# An antibody Fv against a GntR family regulator

The target is a GntR family transcriptional regulator from Hyphomicrobiales, possibly one domain of the full protein. The site spans helices, short strands and connecting loops, and mixes hydrophobic side chains with charged ones.

Target sequence: MGKPPKSQPLTEQAYTHLKWLILNQEIPAGTLLNEQALVEATGFGRASVHHALHRLAYDDLVVIRPRKGAQVRLWSDKDIHALVEARLPVEQTIVRLACARISDAAVEEIRKELETTPRLIEEMDREGLLRLDLWFHAAIAQATANPILADTALRLHQRSTQFWAPSLSGRDRYYKVYEQHSEILDAIGERDTERADRAISLHINNFAEKTI

Starting Fv: VH: QVQLQQSDAELVKPGASVKISCKASGYTLFLDFIHWAKQKPEQGLEWIGYISFDNGNTKYNEKFKGKATLTADKSSSTAYMQLNSLTSEDSAVYFCKRLSPRHWGQGTTLTVSS VL: DIQMTQSPASLSVSVGETVTITCRASENEDDQVAWYQQKQGKSPQLLVYATTRLADGVPSRFSGSGSGTQYSLKINSLQSEDFGSYYCQHGSVFLWTFGGGTRLEIK

Here is the predicted structure of the unmutated complex.
């Protein structure tokens, strides 16, 4: 996959590219993203890069540095606790609503994609594992049919990658995450609200505990 | 697993040219950059420049303009650095690197000797 | 452009000692710094990113600190495997500035 689809506006293409570099840990937390250097390196126009950096700031993934560009947001342990505190009730609400609203067909589609996890782990395809993680949570959030809630959860989830993605390594760790994702989906597929609540709580708290 | 595999050590005569390769694997080349650095014995790292796999854009440290030429072949996932008009000052280990601080090539030792 | 001045250039110490290596940026950008360890004949390996964050698998005896123009890497209770060279790097991915390095040797 060499470039984004040409049907996207240039500002969307620049935003999507930079966002992925941040989420995929190619550009780690605290890194300075000089605007002129980005224009030179990427070939996107200055207006496109400028708008993309401001969109990333709106996402809380970067902090604008006037006349220098942006800096990838650096989170403290206190910020981690605050993010988990906000994220947990949002994600719990999502799984409860998904239990009521998700179709059996959607559950099977999500299960099919999730079952690619062992192959990605054995190949040590970290990029594929991150894409699947982002997709998995988004798919469940979309099943609520509440776009405000889904968007809120997505933004909190993407911000959380700065805490857990750098330290997530090893096949055993990835298999543990796979078990947790599978338990969440199993509970949702059975429409078991209390089980889903416990599963998502364990999943989110596990990452927060490890980071802290 | 991300890997940057560099070509083998080179022993060359002054005045020659050499082409060092850096083959990337274990990830999707998406707006990806390969950076190059020089390290002389018992000295620090010195940045040469970068090349984008996506569009072929390059940027060079002024010190290396005319000395180094960076190219990339997206179909083979390989970046190249050609060094021209070699002198003993070019004897060093040369590294390729992704944007991520975690992913370095193993280094290529260049010895320029009469 | 920003220059990184690293000190000391070399240091001879014994196993079990505590070592501090410093790096000074020529401008106060309050940017982040990375630290690398390099063994003889090997590529640099990331120890610290974002000034204070340990890379995965790095022992807790390593710590980074600093802000403004002054940054430090500290190694508590030095182990035999810690001997080698150490480099700081300014935190911009497109502005590649390394410190001159510190060779850490057995006394």
């Amino acid at each position: 996959m060499g470039k984004p689809p040409k049907s996207q506006p240039l500002t969307e293409q620049a935003y999507t590219h930079l966002k992925w570099l941040i989420l995929n840990q190619e550009i780690p937390a605290g890194t300075l993203l000089n605007e002129q250097a980005l224009v030179e390196a990427t070939g996107f126009g200055r207006a496109s890069v400028h708008h993309a950096l401001h969109r990333l700031a709106y996402d809380d993934l970067v902090v604008i540095r006037p006349r220098k560009g942006a800096q990838v947001r650096l989170w403290s342990d206190k910020d981690i606790h605050a993010l988990v505190e906000a994220r947990l009730p949002v994600e719990q609400t999502i799984v409860r609503l998904a239990c009521a609203r998700i179709s059996d067909a959607a559950v099977e589609e999500i299960r099919k994609e999730l079952e690619t996890t062992p192959r990605l782990i054995e190949e040590m395809d970290r990029e594929g594992l991150l894409r699947l993680d982002l997709w998995f949570h988004a798919a469940i959030a979309q099943a609520t049919a509440n776009p405000i809630l889904a968007d809120t959860a997505l933004r909190l989830h993407q911000r959380s990658t700065q805490f857990w993605a750098p330290s997530l390594s090893g096949r055993d760790r990835y298999y543990k995450v796979y078990e947790q994702h599978s338990e969440i989906l199993d509970a949702i597929g059975e429409r078991d609200t209390e089980r889903a609540d416990r599963a998502i709580s364990l999943h989110i708290n596990n990452f927060a505990e490890k980071t802290i | 697993q991300v890997q940057l595999q560099q070509s083998d050590a080179e022993l060359v005569k002054p005045g020659a040219s050499v082409k060092i390769s850096c083959k990337a694997s274990g990830y999707t080349l998406f707006l990806d950059f390969i950076h190059w650095a020089k390290q002389k014995p018992e000295q620090g790292l010195e940045w040469i420049g970068y090349i984008s796999f996506d569009n072929g854009n390059t940027k060079y440290n002024e010190k290396f303009k005319g000395k180094a030429t960076l190219t990339a072949d997206k179909s083979s996932s390989t970046a190249y650095m050609q060094l021209n008009s070699l002198t003993s000052e070019d004897s060093a280990v040369y590294f390729c690197k992704r944007l991520s601080p975690r992913h370095w090539g193993q280094g290529t030792t260049l010895t320029v000797s009469s | 452009d920003i220059q990184m001045t690293q000190s000391p250039a070399s240091l001879s110490v014994s196993v079990g000692e505590t070592v501090t290596i410093t790096c000074r940026a020529s401008e106060n950008e309050d940017d982040q710094v990375a630290w690398y360890q390099q063994k003889q004949g090997k590529s640099p390996q990331l120890l610290v990113y974002a000034t204070t964050r340990l890379a995965d698998g790095v022992p807790s005896r390593f710590s980074g600190s600093g802000s403004g123009t002054q940054y430090s890497l500290k190694i508590n209770s030095l182990q035999s495997e810690d001997f080698g060279s150490y480099y700081c790097q300014h935190g911009s991915v497109f502005l590649w500035t390394f410190g001159g390095g510190t060779r850490l040797e057995i006394k």

Numbering is sequential along each chain and follows no antibody scheme. All structures and outcomes here are computed predictions, with no experimental check. Each trial is compared with the template, the best design up to that point.

## The light chain near target residues 28–32

Trial 1 makes light-chain G91Y in CDR-L3, where the glycine only grazes target T31 and L32. The substitution is predicted to be strongly unfavorable for binding. The model finds no reliable placement for the complex, perhaps because a ring cannot fit where there was no side chain.

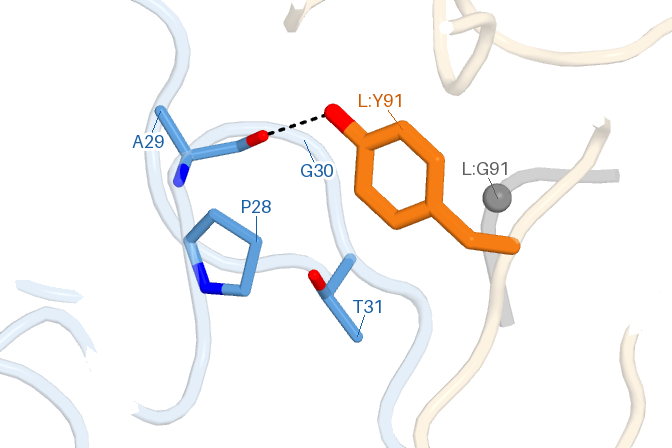
Light-chain G91Y beside target P28, A29, G30 and T31, with the old side chain gray, the new one orange and target residues blue. Only one of the repeated predictions is pictured each time, with dashes for its possible hydrogen bonds; the text goes by what most predictions agree on, which may be fewer bonds.

Trial 2 makes light-chain Y49I + R53P. Framework Y49 lies at the fringe of target P28, A29 and P166, while R53 in CDR-L2 rests against target W75 and hydrogen-bonds to its backbone. What the pair produces is much weaker predicted binding. I49 meets target P28 and P53 meets target L74, but the W75 contacts are gone. Proline may also strain the loop, though the effects of the two substitutions cannot be separated.

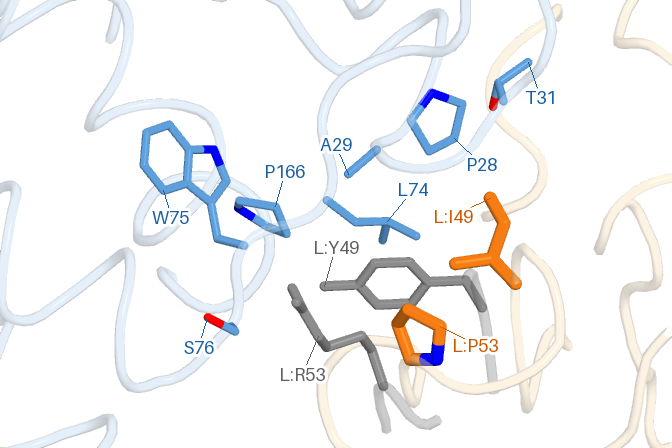
Light-chain Y49I + R53P with target P28, A29, L74, W75 and P166.

## Around target E26 and W75

Trial 3 makes heavy-chain R98H in CDR-H3, replacing an arginine that forms a salt bridge with target E26. For this variant, predicted affinity is far lower than the template's. No dependable binding mode emerges. Histidine is shorter and mostly uncharged, so it probably cannot sustain the bridge.

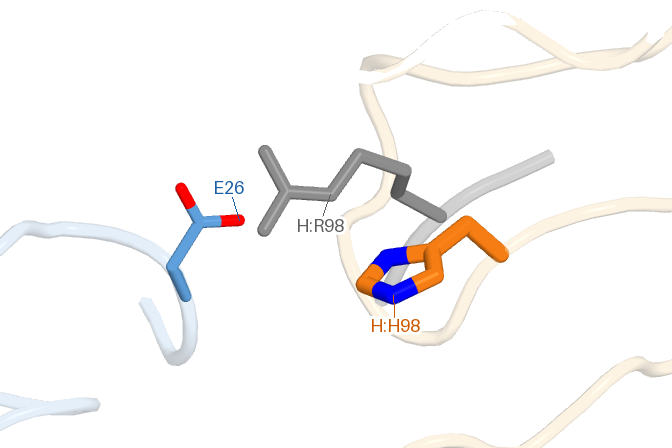
Heavy-chain R98H with target E26.

Trial 4 combines heavy-chain R98Y + light-chain R53Y, replacing the arginines that engage target E26 and the W75 backbone, respectively. In terms of predicted binding, this makes the binder far inferior to the template. Again the complex cannot be placed with confidence. Loss of the charge at heavy-chain 98 could be enough, although the light-chain tyrosine may contribute.

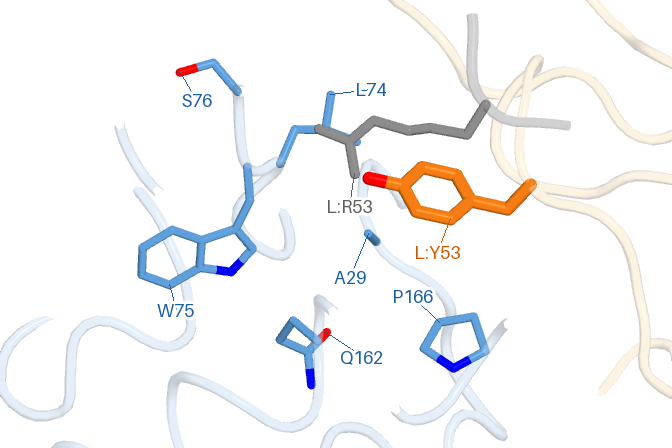
Light-chain R53Y with target A29, L74, W75, S76 and P166.

Trial 5 makes heavy-chain D32Y in CDR-H1, where the aspartate sits close to the like charge of target E26. The substitution is predicted to be favorable for binding. The tyrosine lies against target W20, L21 and E26 and hydrogen-bonds to W20 and E127, while heavy-chain F30 and L31 give up their contacts with W20 and L21, respectively. The gain probably comes from relieving repulsion and covering a hydrophobic patch. D32Y joins the template.

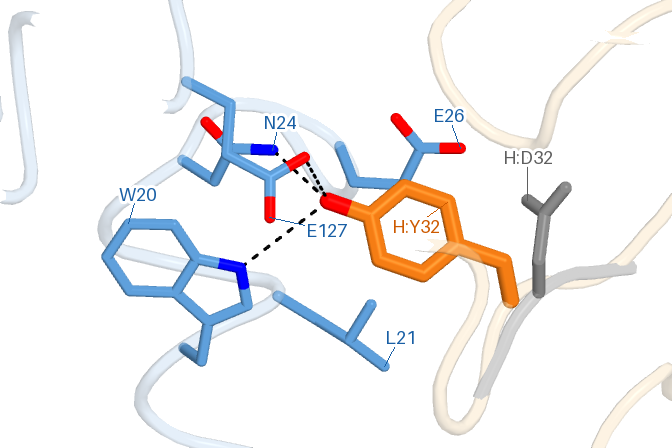
Heavy-chain D32Y with target W20, L21, N24, E26 and E127.

## The helix end at target E40

Trial 6 combines heavy-chain N57A + light-chain R53P. N57 in CDR-H2 hydrogen-bonds to the backbone of target E40, and R53 contacts target L74 and the W75 backbone. The pair produces weaker predicted binding. A57 merely brushes target E40 and A41, and P53 does the same at L74. Neither side chain can donate a hydrogen bond, so either could account for the decline.

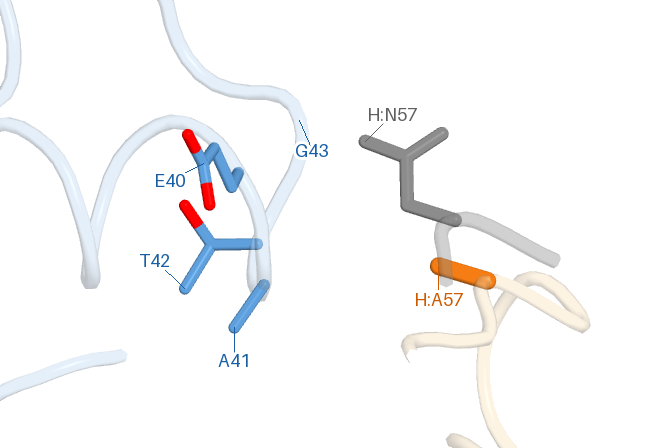
Heavy-chain N57A with target E40, A41, T42 and G43.

Trial 7 makes heavy-chain T28R + N57M. T28 has no persistent target contact in this template, and N57 holds the target E40 backbone. Predicted affinity for this variant is far lower than the template's. R28 only skims target E127, M57 lies loosely along target residues 40–43, and heavy-chain Y32 loses target L21. Both replacements of N57 forfeit its hydrogen bond, which suggests that the bond matters, but neither is tested alone.

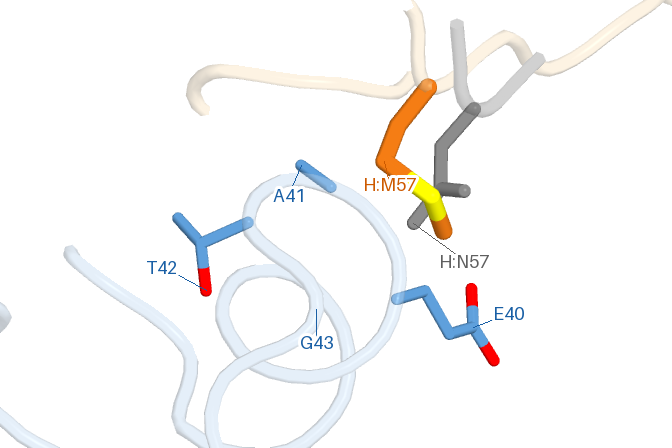
Heavy-chain N57M with target E40, A41, T42 and G43.

## The surface from target H17 to A41

Trial 8 makes heavy-chain L99Y in CDR-H3. The leucine nestles against target E26 and I27, and its backbone hydrogen-bonds to E26. The substitution is expected to leave the binder far inferior to the template. Y99 keeps touching both residues and reaches target P28, but the hydrogen bond disappears. The larger ring may displace the loop, a cost that new peripheral contacts with target E123, D125 and R65 apparently do not repay.

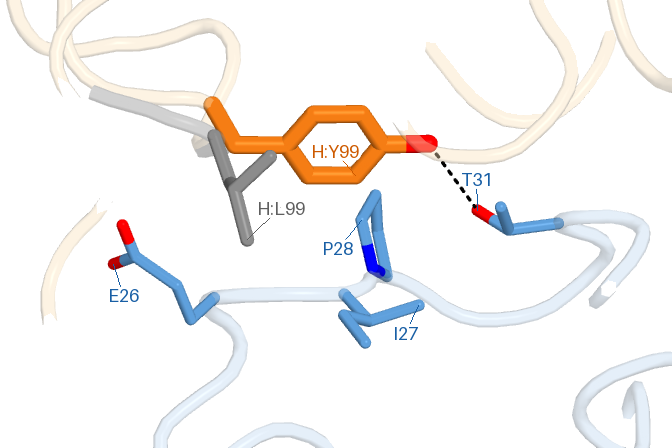
Heavy-chain L99Y with target E26, I27, P28 and T31.

Trial 9 combines heavy-chain F33Y + light-chain E29I. F33 in CDR-H1 rests on target A41, and E29 in CDR-L1 forms a salt bridge with target K68. The pair is predicted to be favorable for binding. Y33 retains A41, extends to target H17 and L21, and hydrogen-bonds to H17 and the A41 backbone. I29 makes no lasting contact, though neighboring light-chain D30 now leans on target K68. The added hydroxyl offers a plausible explanation, but its effect is not isolated. Both substitutions enter the template.

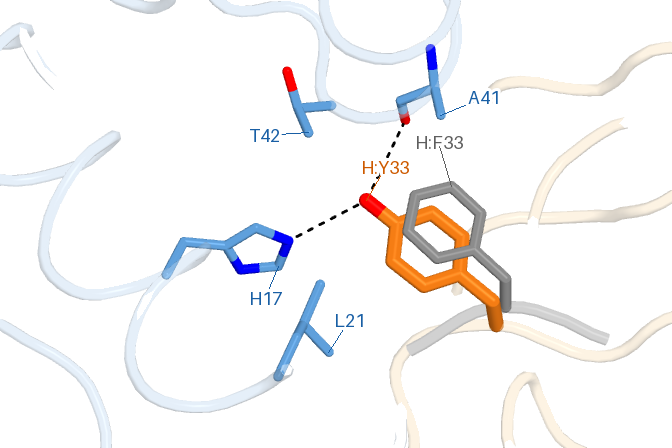
Heavy-chain F33Y with target H17, L21, A41 and T42.

Trial 10 makes heavy-chain T28G + Y32R. In this template, T28 hydrogen-bonds to target D125, and Y32 covers target H17, W20 and L21. The pair leaves predicted binding essentially unaltered. G28 loses its contact, while R32 hydrogen-bonds to H17 and lies along L21. Arginine's long, polar-tipped side chain may stand in for tyrosine here. The template is kept.

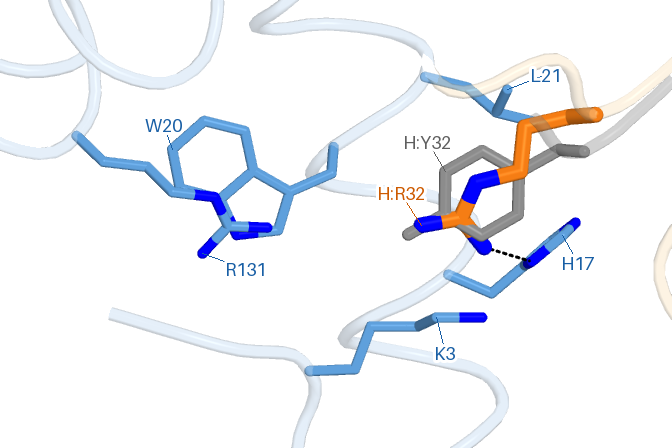
Heavy-chain Y32R with target K3, H17, W20, L21 and R131.

## The flanks at target A41 and L74

Trial 11 combines heavy-chain S52N + light-chain R53N. S52 in CDR-H2 grazes target A41, and R53 contacts target L74 and the W75 backbone. For this variant, predicted affinity is similar to the template's. N52 gains a hydrogen bond to the A41 backbone, while N53 loses W75 and scarcely reaches L74. These changes may cancel, or both may be minor. Neither is carried forward.

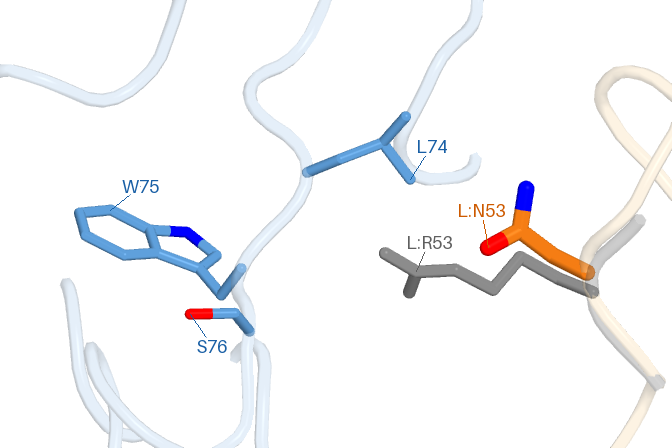
Light-chain R53N with target L74, W75 and S76.

Trial 12 combines heavy-chain Y32P + light-chain F94L. Y32 covers target H17, W20 and L21, and F94 in CDR-L3 sits against target L38 and A41. In terms of predicted binding, the pair makes the binder inferior to the template. P32 keeps only L21, and L94 shifts to target A37, E40 and A41. Heavy-chain Y33 also stops lying against H17. Proline may disturb CDR-H1, but the smaller light-chain side chain could share the responsibility.

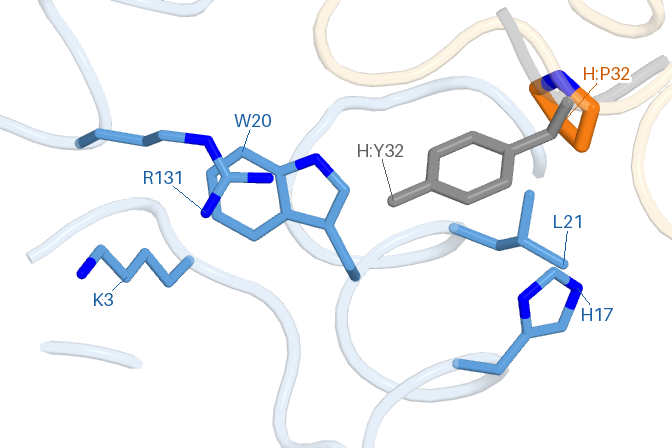
Heavy-chain Y32P with target K3, H17, W20, L21 and R131.

Trial 13 makes light-chain R53M alone, replacing the arginine that meets target L74 and the W75 backbone. The substitution is predicted to be neutral for binding. Methionine keeps the L74 contact without the hydrogen bond, and light-chain A50 comes against target G30. The arginine's charge and hydrogen bond therefore look dispensable in this template, so their loss is a doubtful explanation for the earlier proline and tyrosine results. The template stays as it is.

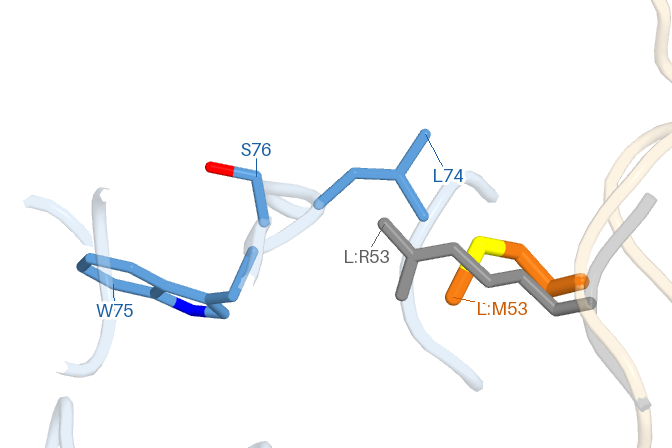
Light-chain R53M with target L74, W75 and S76.

## The heavy-chain loops at target E26 and D125

Trial 14 combines heavy-chain L99G + light-chain F94L. L99 touches target L21, E26 and I27 and makes a backbone hydrogen bond to E26, while F94 meets target L38 and A41. The pair produces much weaker predicted binding. The model cannot settle on a trustworthy complex. Glycine removes hydrophobic bulk and may loosen CDR-H3, although F94L, also present in trial 12, cannot be excluded as a cause.

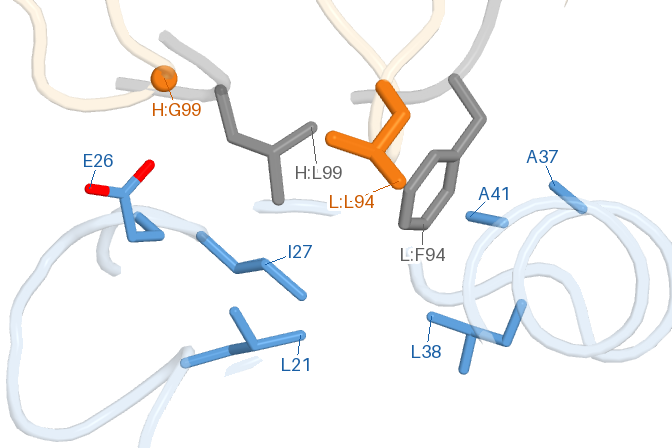
Heavy-chain L99G + light-chain F94L with target L21, E26, I27, A37, L38 and A41.

Trial 15 makes heavy-chain R98N, replacing an arginine that now forms salt bridges with both target E26 and E127. Predicted affinity for this variant is lower than the template's. Asparagine hydrogen-bonds to E26, but the bridges are lost, as is a backbone hydrogen bond from heavy-chain S100 to E26. Together with the histidine and tyrosine variants, this suggests a need for a long, positively charged side chain.

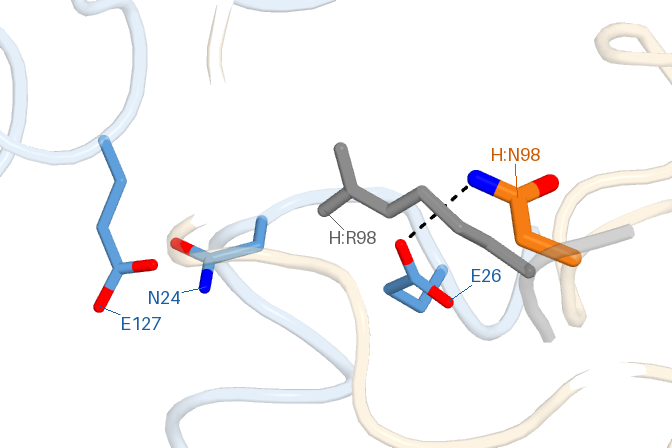
Heavy-chain R98N with target N24, E26 and E127.

Trial 16 makes heavy-chain Y27N in CDR-H1, where the ring lies against target E123 and D125. The substitution is expected to put the binder on par with the template. N27 stays against D125 and hydrogen-bonds to it, while heavy-chain F30 takes over the target W20 contact from Y32. A polar contact seems to serve about as well as a ring at this acidic edge. The template retains Y27.

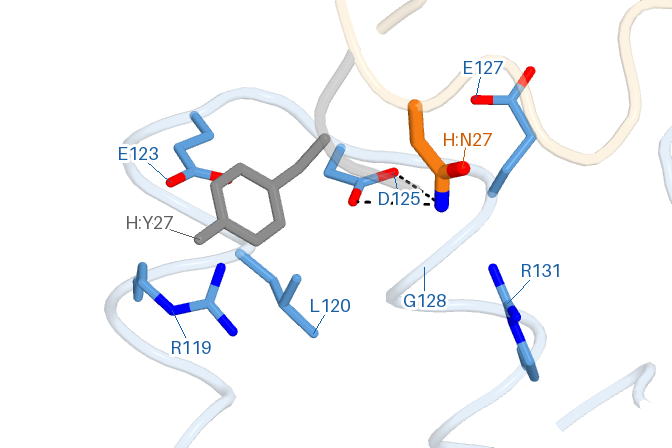
Heavy-chain Y27N with target E123, D125, E127 and R131.

## The resulting complex

The best design is the template from trial 9, carrying heavy-chain D32Y + F33Y and light-chain E29I. It is predicted to bind far better than the starting Fv, with a confidently modelled interface.

Final Fv: VH: QVQLQQSDAELVKPGASVKISCKASGYTLFLYYIHWAKQKPEQGLEWIGYISFDNGNTKYNEKFKGKATLTADKSSSTAYMQLNSLTSEDSAVYFCKRLSPRHWGQGTTLTVSS VL: DIQMTQSPASLSVSVGETVTITCRASENIDDQVAWYQQKQGKSPQLLVYATTRLADGVPSRFSGSGSGTQYSLKINSLQSEDFGSYYCQHGSVFLWTFGGGTRLEIK

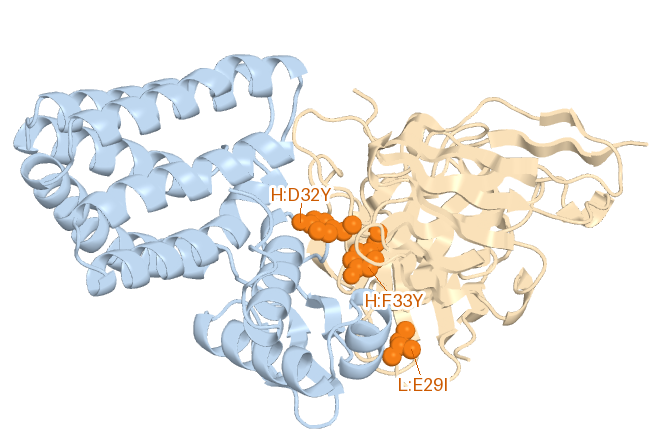
The whole final complex, with the target pale blue, the binder pale orange and side chains that differ from the start as orange spheres.

## What the target wants

The predictions favor an interface centered on target E26 and the nearby H17, W20 and L21. Heavy-chain 98 needs arginine to pair with target E26 and E127, and heavy-chain 99 suits leucine, whose moderate bulk fits against target L21 and I27. Heavy-chain 32 favors tyrosine, with arginine a possible alternative. On evidence from paired substitutions, the predictions also favor tyrosine at heavy-chain 33, asparagine at heavy-chain 57 and phenylalanine at light-chain 94, all engaging the helix end around target E40 and A41.

Heavy-chain 27 and light-chain 53 allow more latitude, accepting asparagine and methionine, respectively. The predictions argue against an acidic residue at heavy-chain 32, loss of the charge at heavy-chain 98, and a bulky ring at heavy-chain 99 or light-chain 91. Glycine at heavy-chain 99 and proline at heavy-chain 32 or light-chain 53 are also best avoided, though each is seen only alongside another substitution.